The target is a DUF4440 domain-containing protein from Microbacteriaceae. The site lies on its strands and the loops beside them.

The target sequence, possibly one domain of the protein, is MTTRDDQGRSVDQAQEALHEAMRGGDVSHLRELLYEGLAFELPGESVIGRAADLDAHASGATRFDKLSELHRSTLEHDGHGRTSSLVDIVVFDGGHRIEARMMYRRYWSIIEGRWQVVAGSAEPSA

The binder is a nanobody of 113 residues, starting as QVQLQESGGGLVQAGGSLRLSCAASGNIFSSTTFGWYRQAPGKEREFVAAILSKRVTVYADSVKGRFTISRDNAKNTVYLQMNSLKPEDTAVYYCASWDSDYWGQGTQVTVSS

Structure prediction before any mutation:
């Protein structure tokens, strides 16, 4: 049985909304899907929070030209979930175009009636 | 398969402290992510804290600064140190593994004013 948030979304549907917001640089929807206390681990052991991630999208310092999910694995239990996504990206970052295959792991919880990412990581993948 | 057992709950006065433990069994403790959740009577279960690695922890706003999640891989145990407890913290506390579909049975925490 799939848990639904107040908007009627499963965690898979929330992940789709997140990827759509990332592709469009949609800060408003990103804010709704990312927990205020988010801790997200980047390659090289850097950690980014929600505010910094939103600022990167808002300023155009990060812009996704491509975000294609190749595979997804989802675990869900009573209002919390984990998504693992293998994704091909083309991202414009700091004036450079970067093309990579990434494994995104996101840990979701329903908070204030919405699925939100509370923690996660992104690592390069072969 | 991970099996989880919470302990450490009880009755405490407001301002007091408790340390909850979540003993995990199974072969993958060090590679798994754990969360603490709580459920008060008549309310939905809510997120409290999560730990991915020793450096990465996340807390609900209502507990930030008062609660600390930690893990001891040698003992296959996750802890929730709860300080400055308030009556609003009264709930059954559940440990969950985010890498499997397992919850513990819960441990009751009651904070009296």
């Amino acid at each position: 049985m799939t848990t639904r948030d107040d908007q009627g979304r499963s965690v898979d549907q929330a992940q789709e909304a997140l990827h759509e917001a990332m592709r469009g640089g949609d800060v408003s929807h990103l804010r709704e899907l990312l927990y205020e206390g988010l801790a997200f681990e980047l390659p090289g052991e850097s950690v980014i929070g929600r505010a910094a991630d939103l600022d990167a999208h808002a300023s155009g310092a990060t812009r996704f030209d491509k975000l294609s999910e190749l595979h997804r694995s989802t675990l869900e239990h009573d209002g919390h979930g984990r998504t693992s996504s293998l994704v091909d990206i083309v991202v414009f970052d700091g004036g450079h175009r970067i093309e990579a295959r990434m494994m995104y792991r996101r840990y979701w919880s329903i908070i204030e009636g919405r699925w939100q990412v509370v923690a996660g990581s992104a690592e390069p993948s072969a | 398969q991970v099996q989880l057992q919470e302990s450490g709950g009880g009755l405490v006065q407001a301002g007091g402290s408790l340390r909850l433990s979540c003993a995990a069994s199974g072969n993958i403790f060090s590679s798994t992510t754990f969360g603490w959740y709580r459920q008060a009577p008549g309310k939905e279960r809510e997120f409290v804290a999560a730990i991915l690695s020793k450096r990465v922890t996340v807390y609900a706003d209502s507990v930030k600064g008062r609660f600390t999640i930690s893990r001891d891989n040698a003992k296959n145990t996750v802890y929730l140190q709860m300080n400055s407890l308030k009556p609003e913290d009264t709930a059954v506390y559940y440990c969950a593994s985010w890498d499997s579909d397992y919850w513990g049975q819960g441990t009751q925490v009651t904070v009296s004013s």

We number sequentially along each chain, with no antibody scheme. The target presents Tyr107, Val118 and Ala119, along with a stretch from Tyr35 to Glu45 and another from Leu75 to Arg82. Every structure and outcome here is computed, with no binding measurement behind it. Each trial makes substitutions in the binder's best design so far, which we call the incumbent.

We begin with Ser97→Tyr in CDR3, where the serine has no steady contact with the target. The variant is predicted to bind about as well, so the starting design stays. The tyrosine makes a backbone hydrogen bond to the target's Arg82, which needs no particular side chain, so the ring seems to add little.

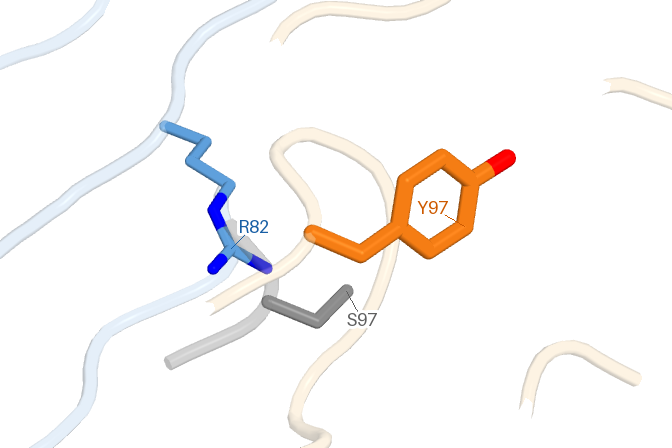
Ser97→Tyr beside the target's Arg82, with the old side chain gray, the new one orange and target residues blue. In every panel, a dashed line is a polar contact in that particular model; the text counts only contacts that most of the models share.

Next come Val58→Ile and Tyr59→Phe in CDR2. The valine rests against the target's Tyr35 and Ala39, and the binder's tyrosine has a backbone hydrogen bond to that same Tyr35. Against the incumbent, predicted binding is judged worse, and both are dropped. The model cannot place this variant reliably, so there are no contacts to explain why.

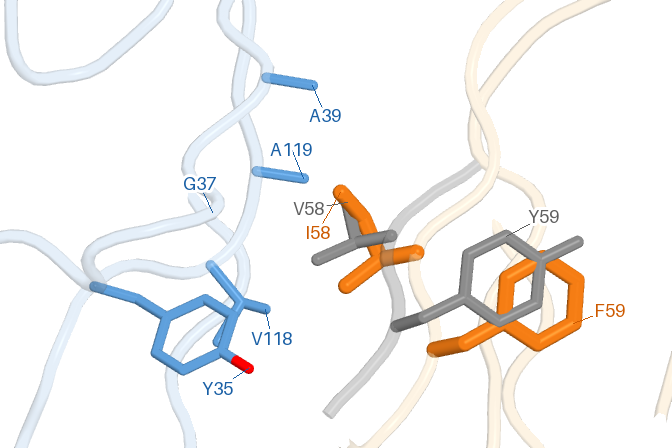
Val58→Ile and Tyr59→Phe near the target's Tyr35, Ala39 and Val118.

Now take Val56→Gly in CDR2 with Trp98→Phe in CDR3. The valine only grazes the target's Ala39 and Glu41, while the tryptophan lies against Tyr107 and Val118. The pair outperforms the incumbent in the prediction and is carried forward. Phe98 keeps the Tyr107 contact and reaches the target's Arg82, Arg105 and Arg106. Gly56 still brushes Glu41, and the binder's Lys54 gains a backbone hydrogen bond to it. A smaller ring and a more pliable loop may both help.

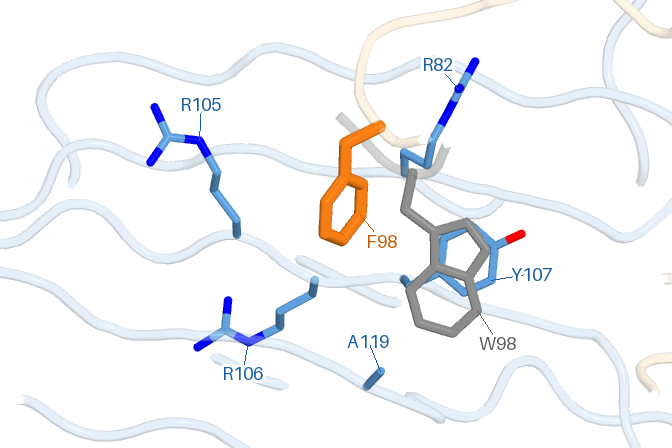
Trp98→Phe among the target's Arg82, Arg105, Arg106 and Tyr107, with the old binder laid onto the new pose.

The following trial pairs Gly35→Tyr in CDR1 with Lys54→Arg in CDR2. The glycine scarcely meets the target's Tyr107. The lysine has its backbone bond to Glu41, leans on Glu41 and Glu45, and forms a salt bridge with Glu123. The model says the pair strengthens the interface, so we keep both. The new tyrosine packs against Tyr107, and the arginine makes salt bridges to both Glu41 and Glu123. Either a filled gap or better charge pairing could outweigh the contacts that the binder's framework loses with the target's Ser109 and His80.

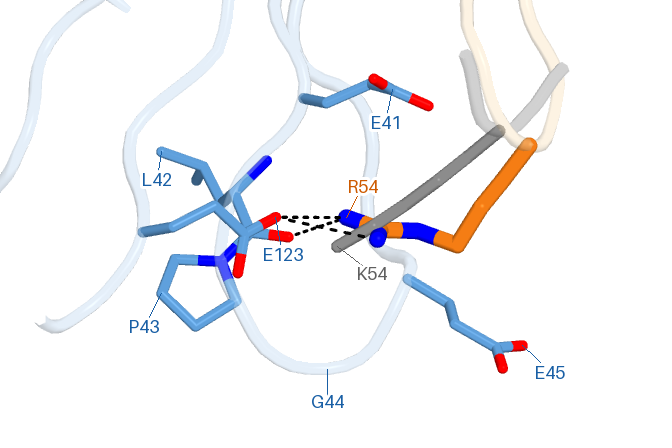
Lys54→Arg with the target's Glu41, Glu45 and Glu123.

We turn to Tyr59→Lys and Phe98→Tyr. Tyr59 bonds through the backbone to the target's Tyr35. Phe98 does likewise to Arg82, and packs against Arg82, Arg105, Arg106 and Tyr107. Predicted affinity falls sharply, and the incumbent stays. Both backbone bonds survive, but Tyr98 hydrogen-bonds to the backbone of the target's Thr83 and leaves Tyr107. Its hydroxyl may pull the ring out of place, though the lysine could also be responsible.

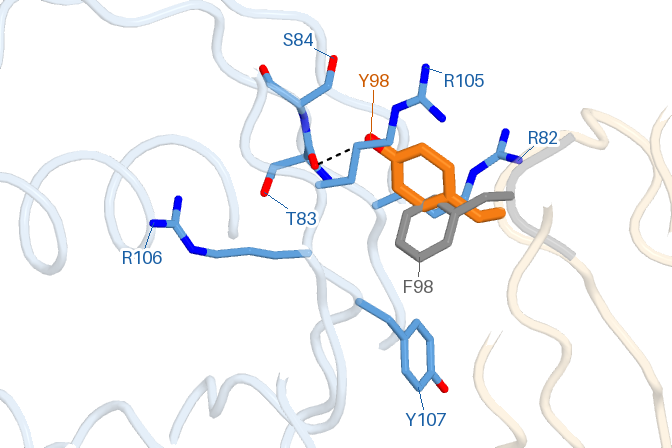
Phe98→Tyr near the target's Arg82, Thr83 and Tyr107.

Then come Arg55→Val, Ser97→Tyr and Phe98→Gln. Arg55 just brushes the target's Glu41 and Val47, Ser97 now has a backbone bond to Arg82, and Phe98 sits between the arginines and Tyr107. The variant is predicted to bind far worse and is set aside. Val55 gains a backbone bond to Glu41, but Tyr97 and Gln98 make only glancing contact. Since Tyr97 was neutral earlier, losing the nonpolar ring at 98 is a plausible cause.

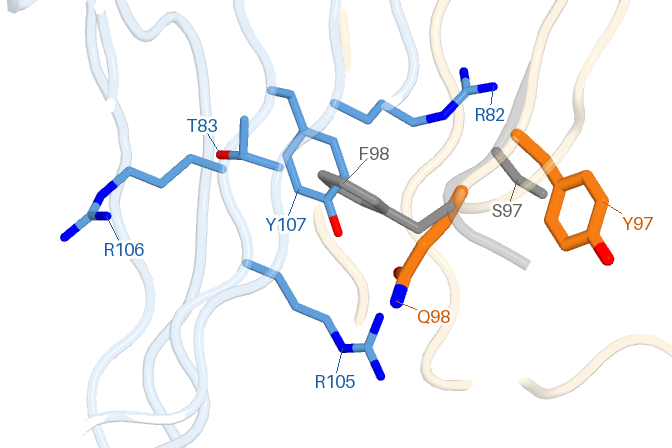
Phe98→Gln and Ser97→Tyr near the target's Arg82, Arg105 and Tyr107.

Consider Leu52→His in CDR2 with Phe98→Val. The leucine lies on the target's Ala39, Glu41 and Val47, and the phenylalanine holds Arg82, Arg105, Arg106 and Tyr107. Compared with the incumbent, computed binding is judged far worse, and neither is kept. No dependable pose emerges. We can only suspect that histidine is too polar for its spot, or valine too short.

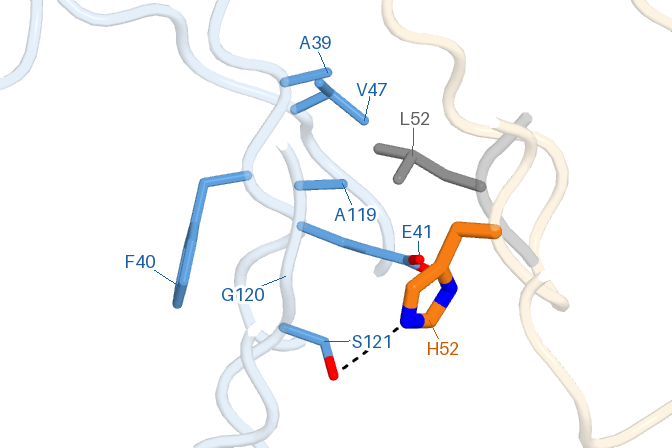
Leu52→His by the target's Ala39, Glu41 and Val47.

Another trial combines Arg55→His, Thr57→Met and Phe98→Glu. Arg55 lightly touches the target's Glu41 and Val47, Thr57 grazes Ala39, and Phe98 has the same neighbors as before. In the prediction, the set falls far behind the incumbent and is discarded. His55 remains marginal, Met57 finds no steady partner, and Glu98 hardly reaches Arg82. You might expect an acid to suit those target arginines, but no salt bridge appears to replace the lost packing.

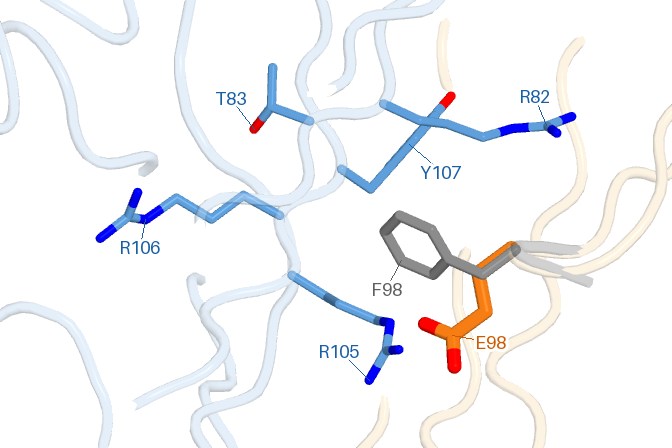
Phe98→Glu near the target's Arg82, Arg105 and Arg106.

Next we have Arg54→Pro and Phe98→Leu. Arg54 ties into the target's Glu41, Glu45 and Glu123, while Phe98 spans the arginines and Tyr107. The model says the pair greatly weakens the interface, so the incumbent stands. Leu98 retains the backbone bond to Arg82 and packs against Arg82 and Tyr107, whereas Pro54 merely brushes Glu45. Proline has neither a charge nor a backbone NH, which makes it the likelier culprit.

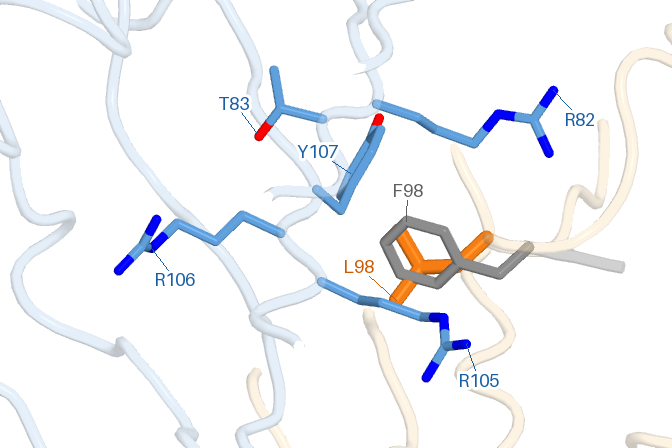
Phe98→Leu with the target's Arg82, Arg105 and Tyr107.

Ser53→Met changes a CDR2 serine that hydrogen-bonds to the target's Glu41. Predicted affinity goes down, and the serine stays. Methionine makes only slight contact with Glu41, and the binder's Leu52 and Phe98 lose the target's Val47 and Arg106, respectively. With just one substitution, we can reasonably infer that a small hydrogen-bond donor suits this position.

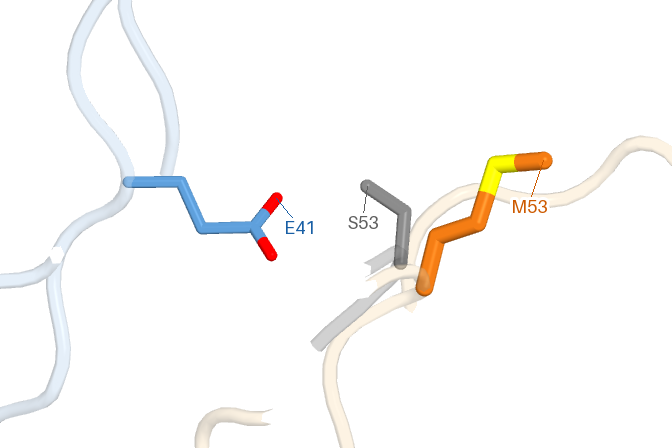
Ser53→Met beside the target's Glu41.

Now look at Val58→Thr with Ser100→Asp in CDR3. The valine packs against the target's Tyr35, Ala39 and Val118, and the serine has a backbone bond to Arg82. This variant is predicted to bind better and becomes the incumbent. Thr58 keeps Val118 and hydrogen-bonds to the backbone of the target's Gly37. Asp100 has no steady contact, but neighboring Asp101 settles against the target's Leu75. Threonine offers valine's shape plus a hydroxyl, an appealing explanation, though a shift in CDR3 may matter too.

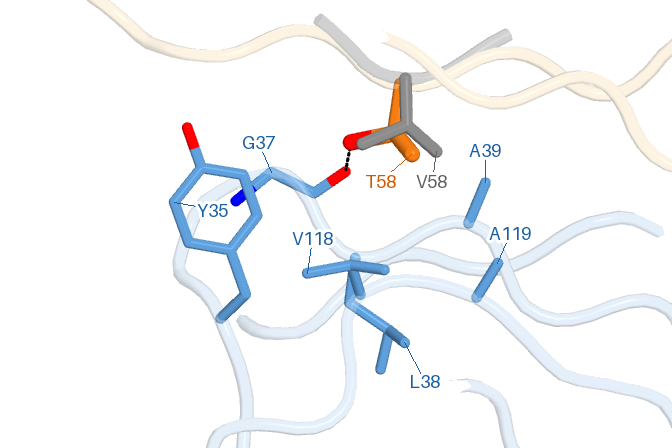
Val58→Thr near the target's Gly37, Ala39 and Val118.

Phe98→Asn is tried alone, with the ring now resting on the target's His80, Gly81, Arg82 and Tyr107. Set against the incumbent, its predicted binding is judged worse, so phenylalanine remains. Asparagine hydrogen-bonds to Tyr107, packs against it and makes a backbone bond to Arg82. Those bonds apparently do not repay the loss of broader nonpolar contact.

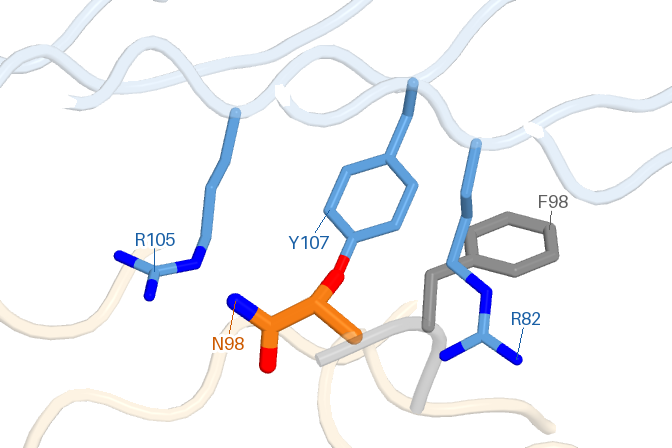
Phe98→Asn near the target's Arg82 and Tyr107, with the old binder laid onto the new pose.

We move to Ile28→Asn in CDR1, Arg55→Gly and Phe98→Leu. Ile28 has no steady target contact, Arg55 skims Glu41, and Phe98 lies on His80, Gly81, Arg82 and Tyr107. The set outperforms the incumbent in the model, and all three go forward. Asn28 stays out of contact, and Leu98 packs only against Gly81. Gly55 gains a backbone bond to Glu41, and the binder's Asp61 adds a hydrogen bond to the target's Tyr35. Glycine may let CDR2 settle more closely. Leucine at 98 is at least tolerated here, which adds to our suspicion of the earlier proline.

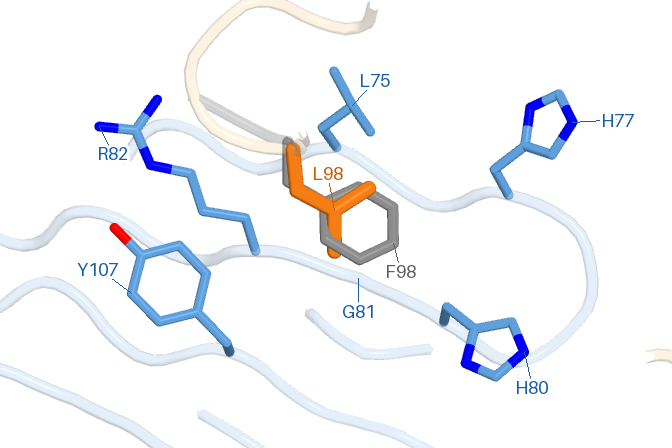
Phe98→Leu near the target's His80, Gly81, Arg82 and Tyr107.

Arg54→Asn comes with Asp101→Trp in CDR3. The arginine holds the target's Glu41 by packing, a backbone bond and a salt bridge, and also bonds to the Leu42 backbone. The aspartate rests on Leu75. The model says the pair weakens the interface, and we keep neither. Trp101 spreads over Leu75, Glu76, His77, Gly81 and Arg82, and Asn54 hydrogen-bonds to Glu41 and the Glu45 backbone. But the salt bridge is gone, and the binder's Leu52 loses Glu41, Tyr107 and Ala119. The added contact seems not to cover those losses.

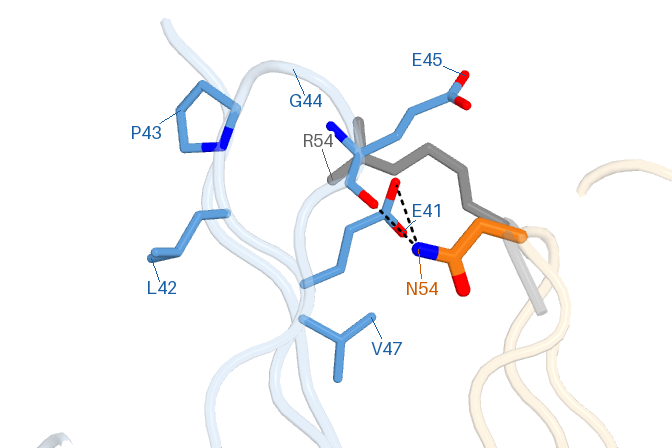
Arg54→Asn with the target's Glu41, Leu42 and Glu45.

Tyr35→Leu revisits CDR1, where the binder's tyrosine packs against the target's Tyr107 and Val118 and hydrogen-bonds to the Trp108 backbone. Predicted affinity goes up, and leucine is adopted. It retains only the Tyr107 contact, but the binder's Leu98 gains packing against the target's Leu75 and Arg82 and a backbone bond to Arg82. The smaller side chain probably leaves room for CDR3 to seat itself.

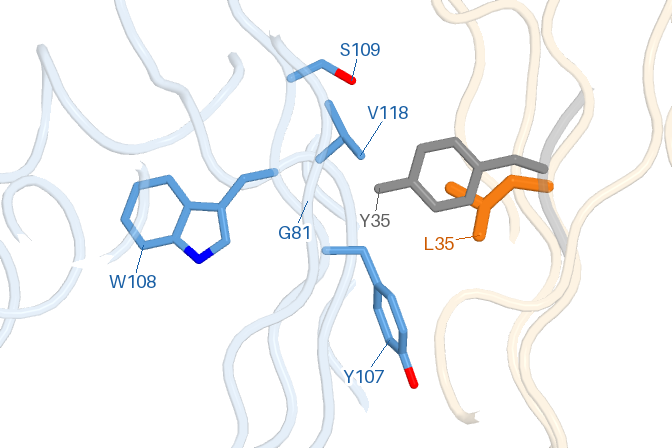
The binder's Tyr35→Leu near the target's Tyr107, Trp108 and Val118.

Then we try Leu52→Met, Arg54→Pro and Leu98→Asn. Leu52 covers the target's Ala39, Glu41, Tyr107, Ala119 and Gly120. Arg54 engages Glu41, Leu42 and Glu123, and Leu98 meets Leu75, Gly81, Arg82 and Tyr107. The variant is predicted to bind far worse, leaving the incumbent in place. Met52 packs only along Ala39 to Glu41, Pro54 only against Glu41, and Asn98 only against Tyr107. The binder's Gly55 and Gly56 lose their backbone bonds to Glu41, and its Thr33 loses a hydrogen bond to Tyr107. Both loops appear to loosen, though we cannot divide the blame.

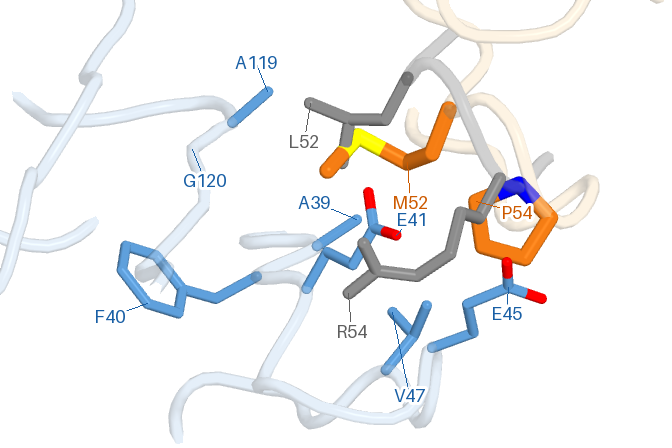
Leu52→Met and Arg54→Pro near the target's Ala39, Glu41 and Ala119.

The best design is therefore the one reached with Tyr35→Leu. It has a confidently modelled interface and is predicted to bind far better than the start. In all, it carries Ile28→Asn, Gly35→Leu, Lys54→Arg, Arg55→Gly, Val56→Gly, Val58→Thr, Trp98→Leu and Ser100→Asp.

Its sequence is QVQLQESGGGLVQAGGSLRLSCAASGNNFSSTTFLWYRQAPGKEREFVAAILSRGGTTYADSVKGRFTISRDNAKNTVYLQMNSLKPEDTAVYYCASLDDDYWGQGTQVTVSS

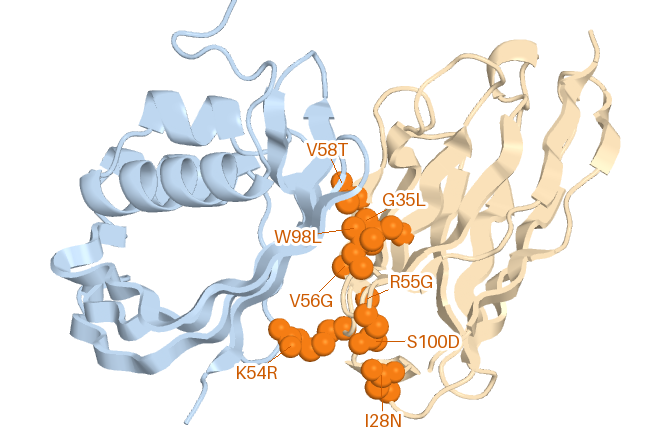
The whole final complex, with the target pale blue, the binder pale orange and side chains that differ from the start as orange spheres.

So what does this target want? Around its Tyr107, the predictions favor moderately sized nonpolar side chains: leucine at binder positions 35 and 52, and leucine or phenylalanine at 98, reaching toward the target's Gly81 and Arg82. At its acidic Glu41 and Glu123, they favor a binder with Ser53 as a small donor, Arg54 as a positive partner, and glycines at 55 and 56 bonding through the backbone. The binder's Thr58 suits the spot between the target's Val118 and the Gly37 backbone, while its Tyr59 and Asp61 hold the target's Tyr35.

The predictions argue against polar or charged residues at binder position 98, proline or loss of charge at 54, and methionine at 53. Only the comparisons of leucine with tyrosine at 35, serine with methionine at 53, and phenylalanine with asparagine at 98 isolate a preference, so the rest is more tentative. Throughout, the model favors side chains that let neighboring residues keep their hold on the target, even over larger ones that touch more of it themselves.